# Mutating a minibinder against a Halobacteriales KEOPS Pcc1-like subunit

The target is the KEOPS complex Pcc1-like subunit from Halobacteriales.

Target sequence: MSPDGHGDADADAGVAAPADRFPHETVLDLSCDDPEAAALVATSLRQDVSRIDGGRSTAAVAREGTTVQVTIRAADLTALRAGLNTWTSLVDVADRTRRAALD

Starting binder: SIKIKIRSRFVFKVKDGEEVEVKATISIDLDEIAELSGKKEYKESREKAEKLERKNLDSLSEKELEKFASKFLLAFFVDLNN

Predicted structure:
């Protein structure tokens, strides 16, 4: 029970939402050629998380080795559609930025 | 190139308040997505996803929901059919 916002117990609104609020989940597994490419992609995508994270969806970026994972959770199919559109575009941008940086 | 594996887990509420969990997976190369971006077929596929999100799913069986989930996910990747 968190009757008030002790003002800040509700900061879990900015934390991974409970499954009953964001029941739909999509993970984008990005398999890169090498760890440096993965690191650049992850760095680019992480910059977008805080700017796009909204009340009807959330996203997180993780990297391990040559793989980057973008996890999108959404309240409904409308929010999931919007998230997939956004994040697939951002992956394309991140890859283009990475390629330009590596010459 | 970068290969993208897209794994989705949907949780649908059906009649009687039960929840049905459905999974769908597709794989595509990033270059393929970039090449498709901006094409008319790509826009039409995204509009299919918009229509699907409005469908009443309460009466669908788990198998029908699996098919729906695959269609919904594929709608982001134009008529690849493969």
């Amino acid at each position: 029970m968190s009757p008030d916002g002790h003002g800040d117990a509700d900061a879990d609104a900015g934390v991974a939402a409970p499954a009953d609020r964001f029941p739909h989940e999509t993970v984008l597994d990005l398999s890169c050629d090498d760890p440096e490419a993965a690191a650049l992609v992850a760095t680019s995508l992480r910059q977008d998380v805080s700017r796009i994270d909204g009340g009807r969806s959330t996203a997180a970026v993780a990297r391990e080795g040559t793989t980057v994972q973008v996890t999108i959770r959404a309240a409904d199919l409308t929010a999931l559609r919007a998230g997939l559109n956004t994040w697939t575009s951002l992956v394309d941008v991140a890859d283009r930025t990475r390629r330009a940086a590596l010459d | 190139s970068i290969k993208i594996k897209i794994r989705s887990r949907f949780v649908f509420k059906v009649k009687d308040g039960e929840e049905v969990e459905v999974k769908a997976t597709i794989s595509i190369d990033l270059d393929e997505i970039a090449e498709l971006s901006g094409k008319k077929e790509y826009k039409e596929s995204r509009e299919k996803a918009e229509k699907l999100e409005r469908k009443n799913l309460d009466s669908l069986s788990e198998k029908e929901l699996e098919k729906f989930a695959s269609k919904f996910l594929l709608a982001f990747f134009v008529d690849l059919n493969n």

All structures and binding effects here come from computation rather than measurement.

## Isoleucine in place of Lys3, threonine in place of Ser8

In the binder's first strand, Lys3 pairs through its backbone with target Ser31, and Ser8 hydrogen-bonds to target Thr26. Predicted affinity is about the same, so the parent sequence stays. Both bonds survive, and the extra packing of Thr8 on target Thr26 apparently adds little.

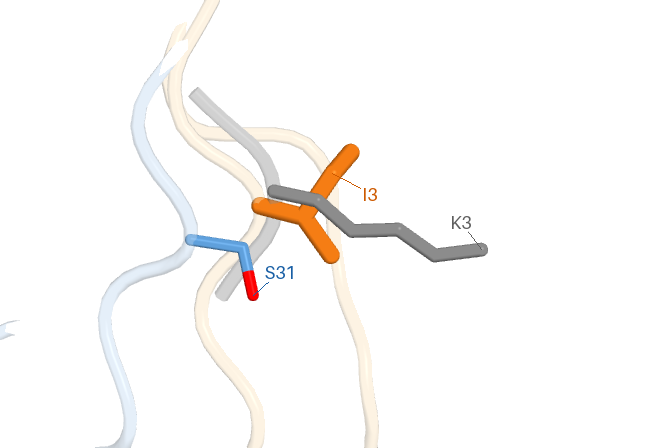
Isoleucine in place of Lys3 by target Ser31, with the old side chain gray, the new one orange and the target blue. Dashes in these pictures mark polar contacts in a single prediction; a bond that most other predictions lack is treated as absent in the text.

## Phenylalanine in place of Arg9, alanine in place of Val11, glutamate in place of Ala49

Arg9 pairs with and salt-bridges target Glu25, Val11 contacts target Pro23 and His24, and Ala49 grazes target Arg81. This candidate scores below the parent sequence. The backbone bonds hold, but the salt bridge goes and binder Glu53 and Phe76 stop packing on target Arg81. Any of these losses could contribute.

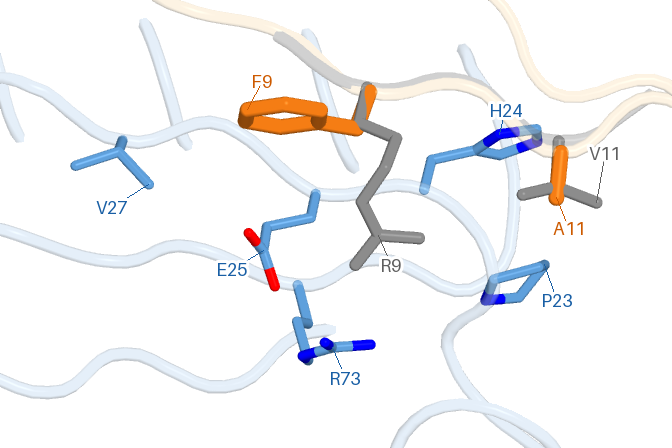
Phenylalanine in place of Arg9 and alanine in place of Val11, near target Pro23, His24 and Glu25.

## Leucine in place of Ala34, glycine in place of Glu53

Ala34 brushes target Asp92, while Glu53, in the second helix, contacts target Leu77 and Thr78 and salt-bridges target Arg81. The result is expected to be a weaker binder. Leu34 packs on target Asp92, but Gly53 holds nothing, and glycine may also destabilize the helix.

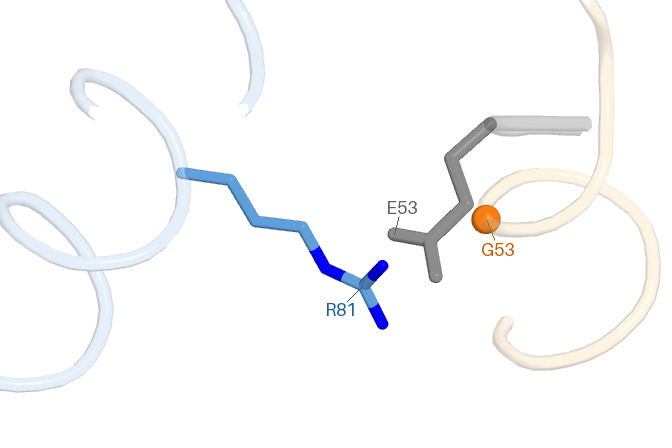
Glycine in place of Glu53 near target Arg81, with the old binder overlaid on the new pose.

## Methionine in place of Ile4, valine in place of Leu30, serine in place of Phe76

Ile4 rests on target Leu30, the binder's own Leu30 on target Val91, Asp92 and Asp95, and Phe76 on target Arg81, Leu84 and Asn85. Predicted affinity is higher, and this becomes the parent sequence.

Met4 now reaches target Leu28 and Val91 as well, plausibly because its flexible chain fits between the target's strand and helix. Val30 and Ser76 touch less, but binder Ile33, Phe72 and Leu80 pick up target Asp92, Leu84 and Asn85, respectively. The credit belongs to the combination.

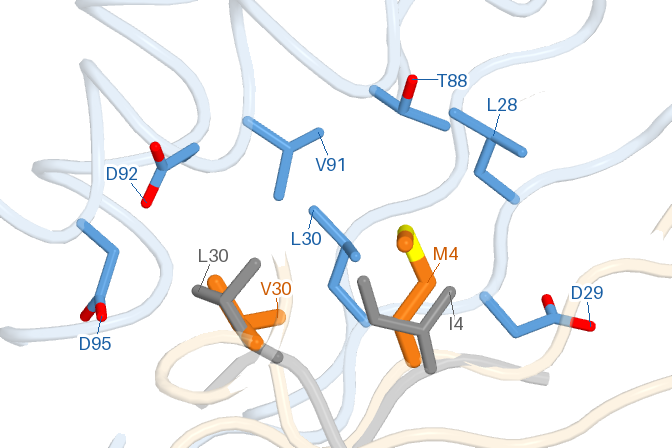
Methionine in place of Ile4 and valine in place of Leu30, by target Leu28, Leu30, Val91 and Asp95.

## Lysine in place of Arg9, leucine in place of Lys15

Arg9 salt-bridges target Glu25 but lies near positively charged target Arg73; Lys15 has no lasting contact. The candidate scores level with the parent sequence, which is kept. Lys9 retains only the backbone pairing and Leu15 stays clear, so losing the attraction and repulsion together seems to cost little.

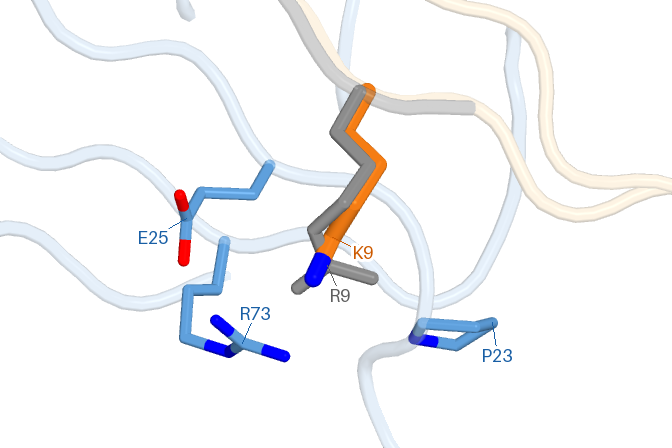
Lysine in place of Arg9, with target Pro23, Glu25 and Arg73.

## Arginine in place of Glu50 and of Glu53, methionine in place of Leu57

Glu50 skims target Arg81, Glu53 salt-bridges it and packs on target Leu77, and Leu57 grazes that leucine. Predicted affinity hardly moves, and nothing is carried forward. Arg50 and Met57 make no steady contact. Arg53 keeps the packing and hydrogen-bonds to target Thr78, perhaps offsetting the lost bridge.

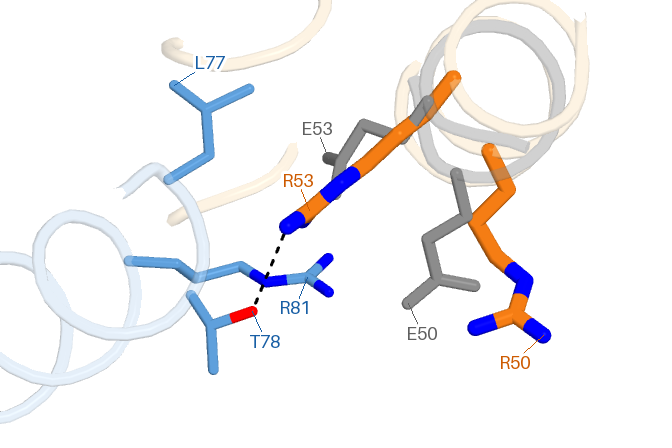
Arginine in place of Glu50 and Glu53, near target Leu77, Thr78 and Arg81.

## Valine in place of Lys3, leucine in place of Val11, aspartate in place of Glu50

Lys3 pairs with target Ser31, Val11 meets target Pro23 and His24, and Glu50 just reaches target Arg81. This one is expected to bind about as well as the parent sequence, which stands. The replacements keep those contacts, probably because backbone bonds tolerate different side chains.

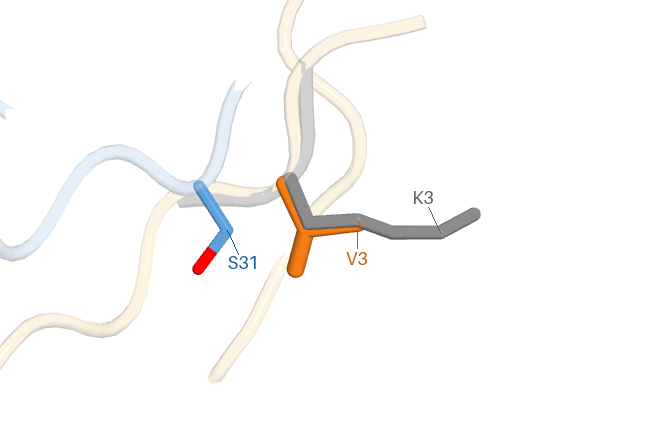
Valine in place of Lys3, opposite target Ser31.

## Methionine in place of Ile2, tyrosine in place of Arg46, alanine in place of Leu73

Ile2 packs on target Leu30, Cys32 and Asp95, Arg46 sits near target Arg81, and Leu73 grazes target Leu84. Predicted affinity is lower. Met2 adds target Val41 and Tyr46 packs on target Arg81, but binder Glu53 loses its salt bridge. The small Ala73 might also loosen the binder's fold.

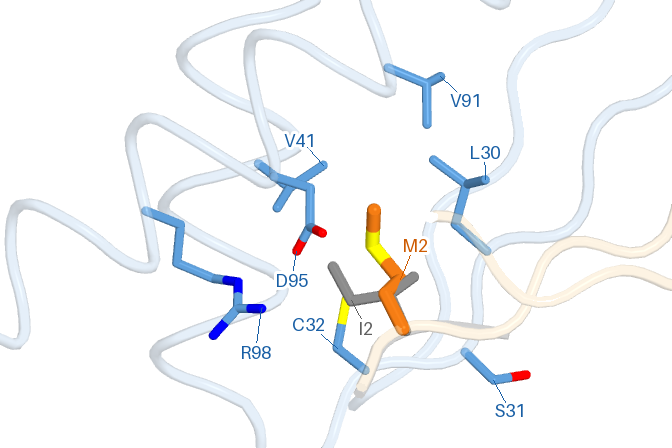
Methionine in place of Ile2, among target Leu30, Cys32, Val41 and Asp95.

## Leucine in place of Ile2, lysine in place of Phe72

Ile2 lies against target Leu30, Cys32 and Asp95, and Phe72, in the third helix, covers target Leu77, Leu80, Arg81 and Leu84. The pair scores below the parent sequence. Leu2 keeps the same partners, whereas Lys72 packs only on target Leu77 and brings positive charge near target Arg81, a likely mismatch for this greasy patch.

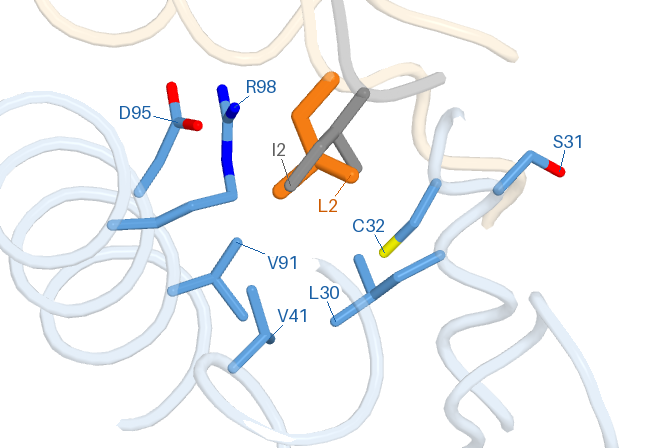
Leucine in place of Ile2, by target Leu30, Cys32 and Asp95.

## Leucine in place of Tyr42, proline in place of Asp79

Neither Tyr42, in the second helix, nor Asp79, in the terminal loop, steadily touches the target. The candidate is expected to be a stronger binder and takes over as the parent sequence.

Leu42 remains out of contact and Pro79 only brushes target Asn85, so the effect is probably indirect, perhaps through a stiffer loop. Binder Ser76 gains a backbone hydrogen bond to target Asn85, Arg46 packs on target Arg81, and Met4 trades target Val91 for Thr88.

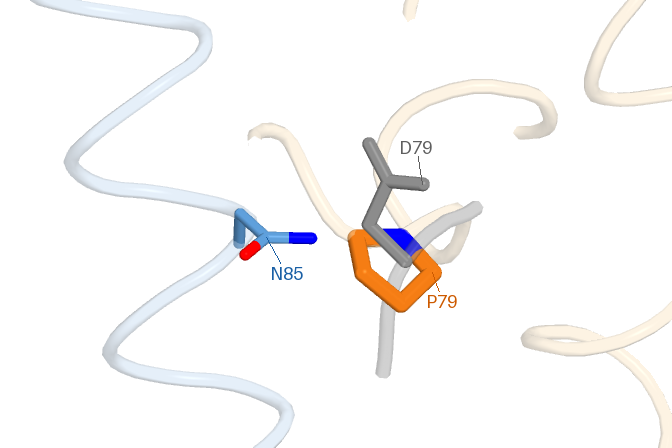
Proline in place of Asp79, near target Asn85.

## Leucine in place of Ile6, tyrosine in place of Phe10 and of Leu73

Ile6 packs on target Leu28, Phe10 on target Leu77 and Leu80, and Leu73 skims target Leu84. Predicted affinity is much lower. Leu6 and Tyr10 keep their partners, Tyr73 has none, and binder Arg46 and Leu80 let go of target Arg81. That hardly explains so large a drop, though a hydroxyl among leucines could be costly.

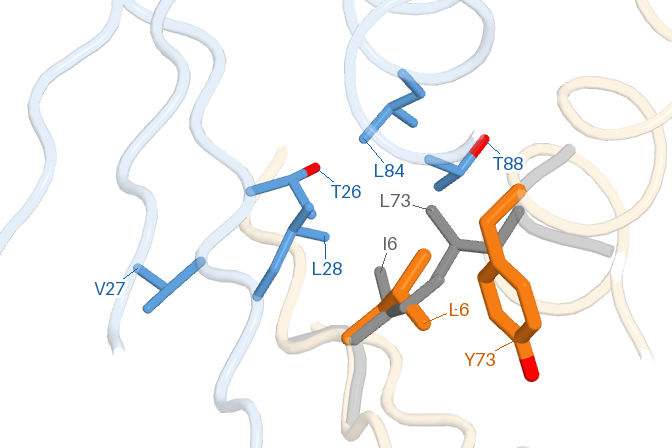
Leucine in place of Ile6 and tyrosine in place of Leu73, with target Leu28, Leu84 and Thr88.

## Leucine in place of Lys5 and of Phe77

Lys5 pairs through its backbone with target Asp29, and Phe77 rests on target Thr88. A weaker binder is expected. Leu5 still pairs, but the binder's new Leu77 scarcely reaches the threonine. Binder Phe72 loses target Leu84 and Ser76 its bond to target Asn85, suggesting that the ring helps seat this helix.

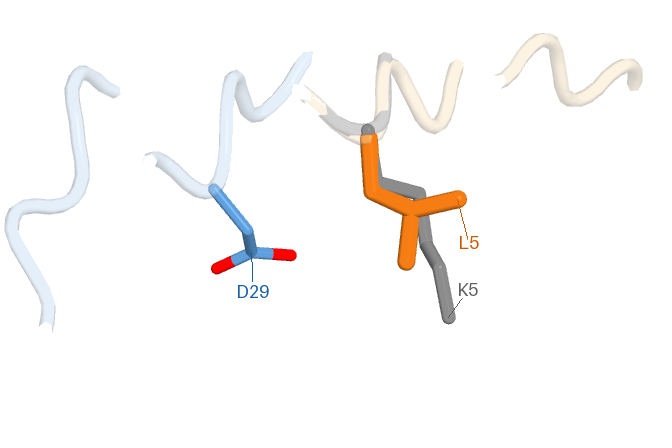
Leucine in place of Lys5, opposite target Asp29.

## Proline in place of Ile2, glycine in place of Lys3, isoleucine in place of Phe72

Ile2 contacts target Leu30, Cys32 and Asp95, Lys3 pairs with target Ser31, and Phe72 spans target Leu77, Leu80, Arg81 and Leu84. This candidate scores far below the parent sequence.

The pose shifts: Pro2 moves to target Asp33 and Arg99, binder Lys5 replaces Gly3 opposite target Ser31, and Ile72 misses target Leu77. Proline and glycine are poor strand formers, which may explain the slipped pairing.

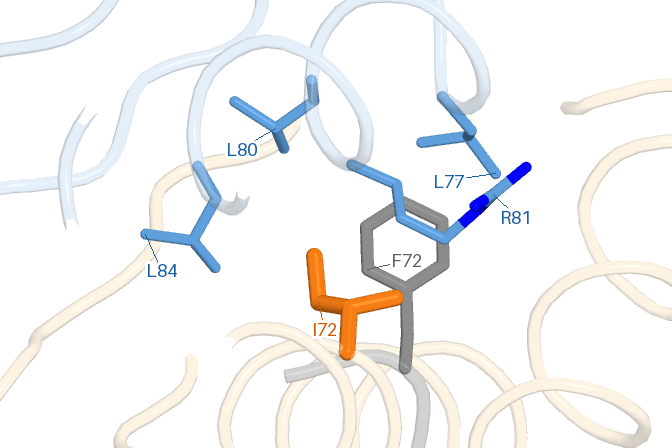
Isoleucine in place of Phe72, with target Leu77, Leu80, Arg81 and Leu84.

## Lysine in place of Glu35, isoleucine in place of Val78

Glu35 has no regular partner, while the Val78 backbone hydrogen-bonds to target Asn85. Predicted affinity comes out lower. Lys35 stays clear, Ile78 loses the bond, and binder Phe72 and Ser76 lift off target Leu84. Extra bulk may unsettle the loop.

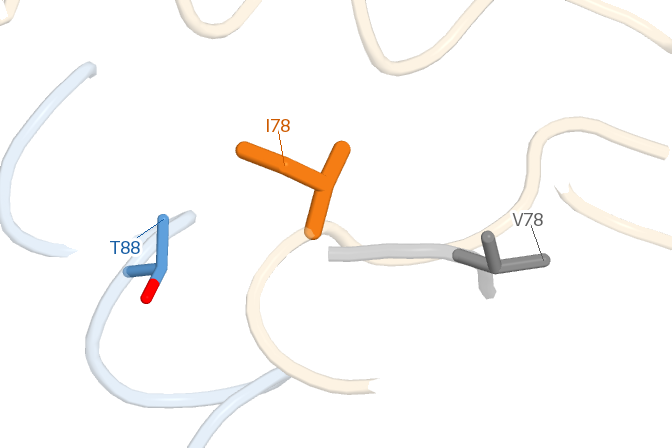
Isoleucine in place of Val78 near target Thr88, with the old binder overlaid on the new pose.

## Leucine in place of Ile2 and of Phe72, asparagine in place of Arg7

Ile2 sits on target Leu30, Cys32 and Asp95, and Phe72 on the target's Leu77 to Leu84 patch. Arg7 packs on target Val27 and salt-bridges target Asp29. The candidate is expected to be a much weaker binder.

Leu2 keeps its contacts, but Leu72 misses target Leu80 and Leu84. Asn7 loses the packing and offers only a hydrogen bond to target Asp29. Both shorter reaches plausibly contribute.

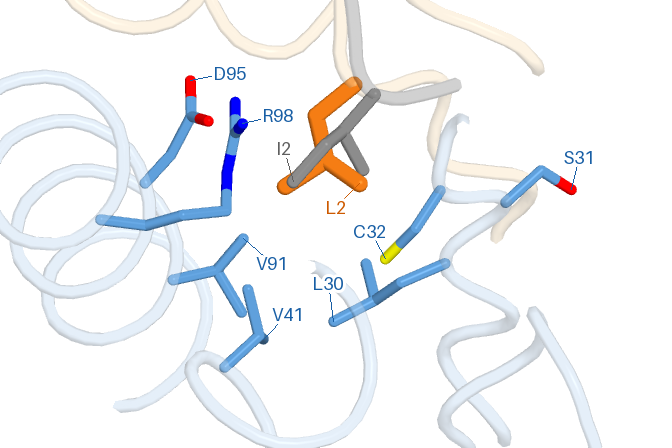
Leucine in place of Ile2, beside target Leu30, Cys32 and Asp95.

## Arginine in place of Lys5, valine in place of Arg46

Lys5 pairs with target Asp29, and Arg46 packs on target Arg81. These mutations score below the parent sequence. Arg5 keeps the pairing, while Val46 only grazes target Arg81 and binder Glu50 stops packing there, possibly leaving it less well covered.

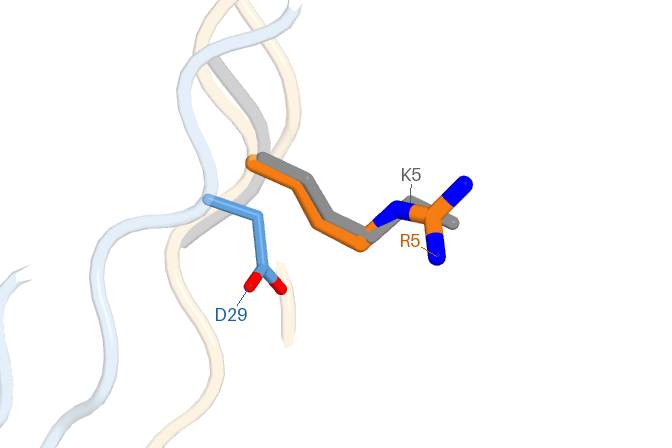
Arginine in place of Lys5, opposite target Asp29.

## Valine in place of Ile2, glutamine in place of Glu53, leucine in place of Phe77

Ile2 touches target Leu30, Cys32 and Asp95, Glu53 salt-bridges target Arg81, and Phe77 packs on target Thr88. Predicted affinity is far lower. Val2 keeps its partners, but neutral Gln53 forms no bridge. Leucine at binder position 77 again comes with lost contacts to target Leu84 and Asn85, strengthening the case for the ring.

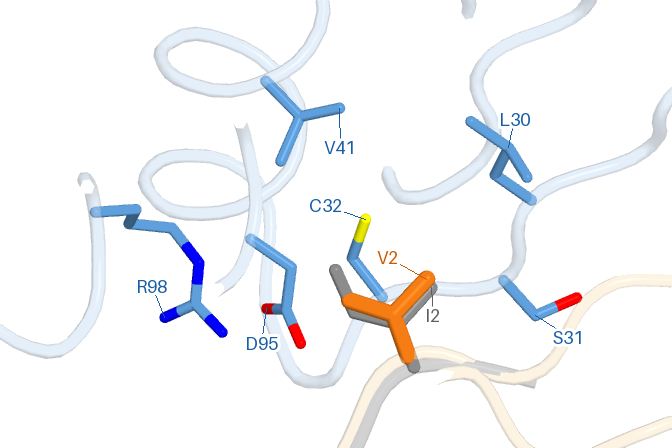
Valine in place of Ile2, by target Leu30, Cys32 and Asp95.

## Leucine in place of Val20, tyrosine in place of Phe68

Val20 has no steady contact, and Phe68 packs on target Leu77. The candidate scores about even, leaving the parent sequence in place. Leu20 stays clear and Tyr68 packs as before, so there seems to be room for the hydroxyl.

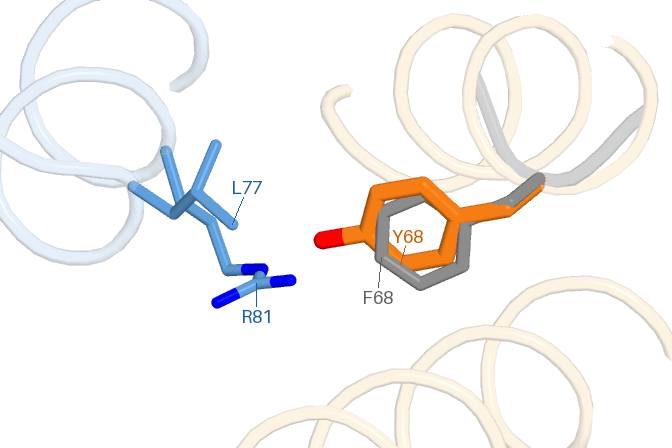
Tyrosine in place of Phe68, with target Leu77 and Arg81.

## The best design and what the predictions favor

The best design carries Met4, Val30, Leu42, Ser76 and Pro79. It scores far above the starting binder, with a confidently predicted interface.

Final sequence: SIKMKIRSRFVFKVKDGEEVEVKATISIDVDEIAELSGKKELKESREKAEKLERKNLDSLSEKELEKFASKFLLASFVPLNN

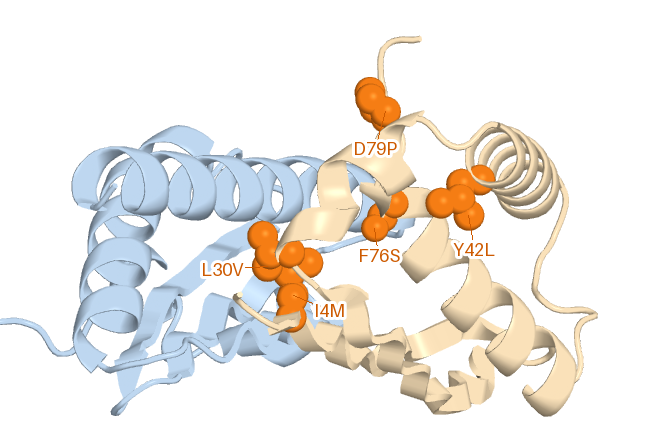
The final complex, with the target pale blue, the binder pale orange and the mutated side chains as orange spheres.

The predictions favor a binder strand paired along target His24 to Ser31. Its Ile2, Met4 and Ile6 supply hydrophobic packing around target Leu28 and Leu30, and Arg7 reaches target Asp29. Binder positions 3, 8, 9 and 11 accept some substitutions, provided the pairing holds.

On the target's helix, they favor binder Phe10 and Phe72 over the leucine patch and Phe77 on target Thr88. Long side chains at binder positions 46 and 53 suit the area around target Arg81, while binder Ser76 and Val78 offer backbone bonds to target Asn85.

They disfavor proline and glycine at the strand's start, and lysine or smaller aliphatic residues in place of Phe72. Replacing Ile2 or Phe77 also accompanies lower predicted affinity every time. Since mutations always come in groups, each single-position preference remains an inference.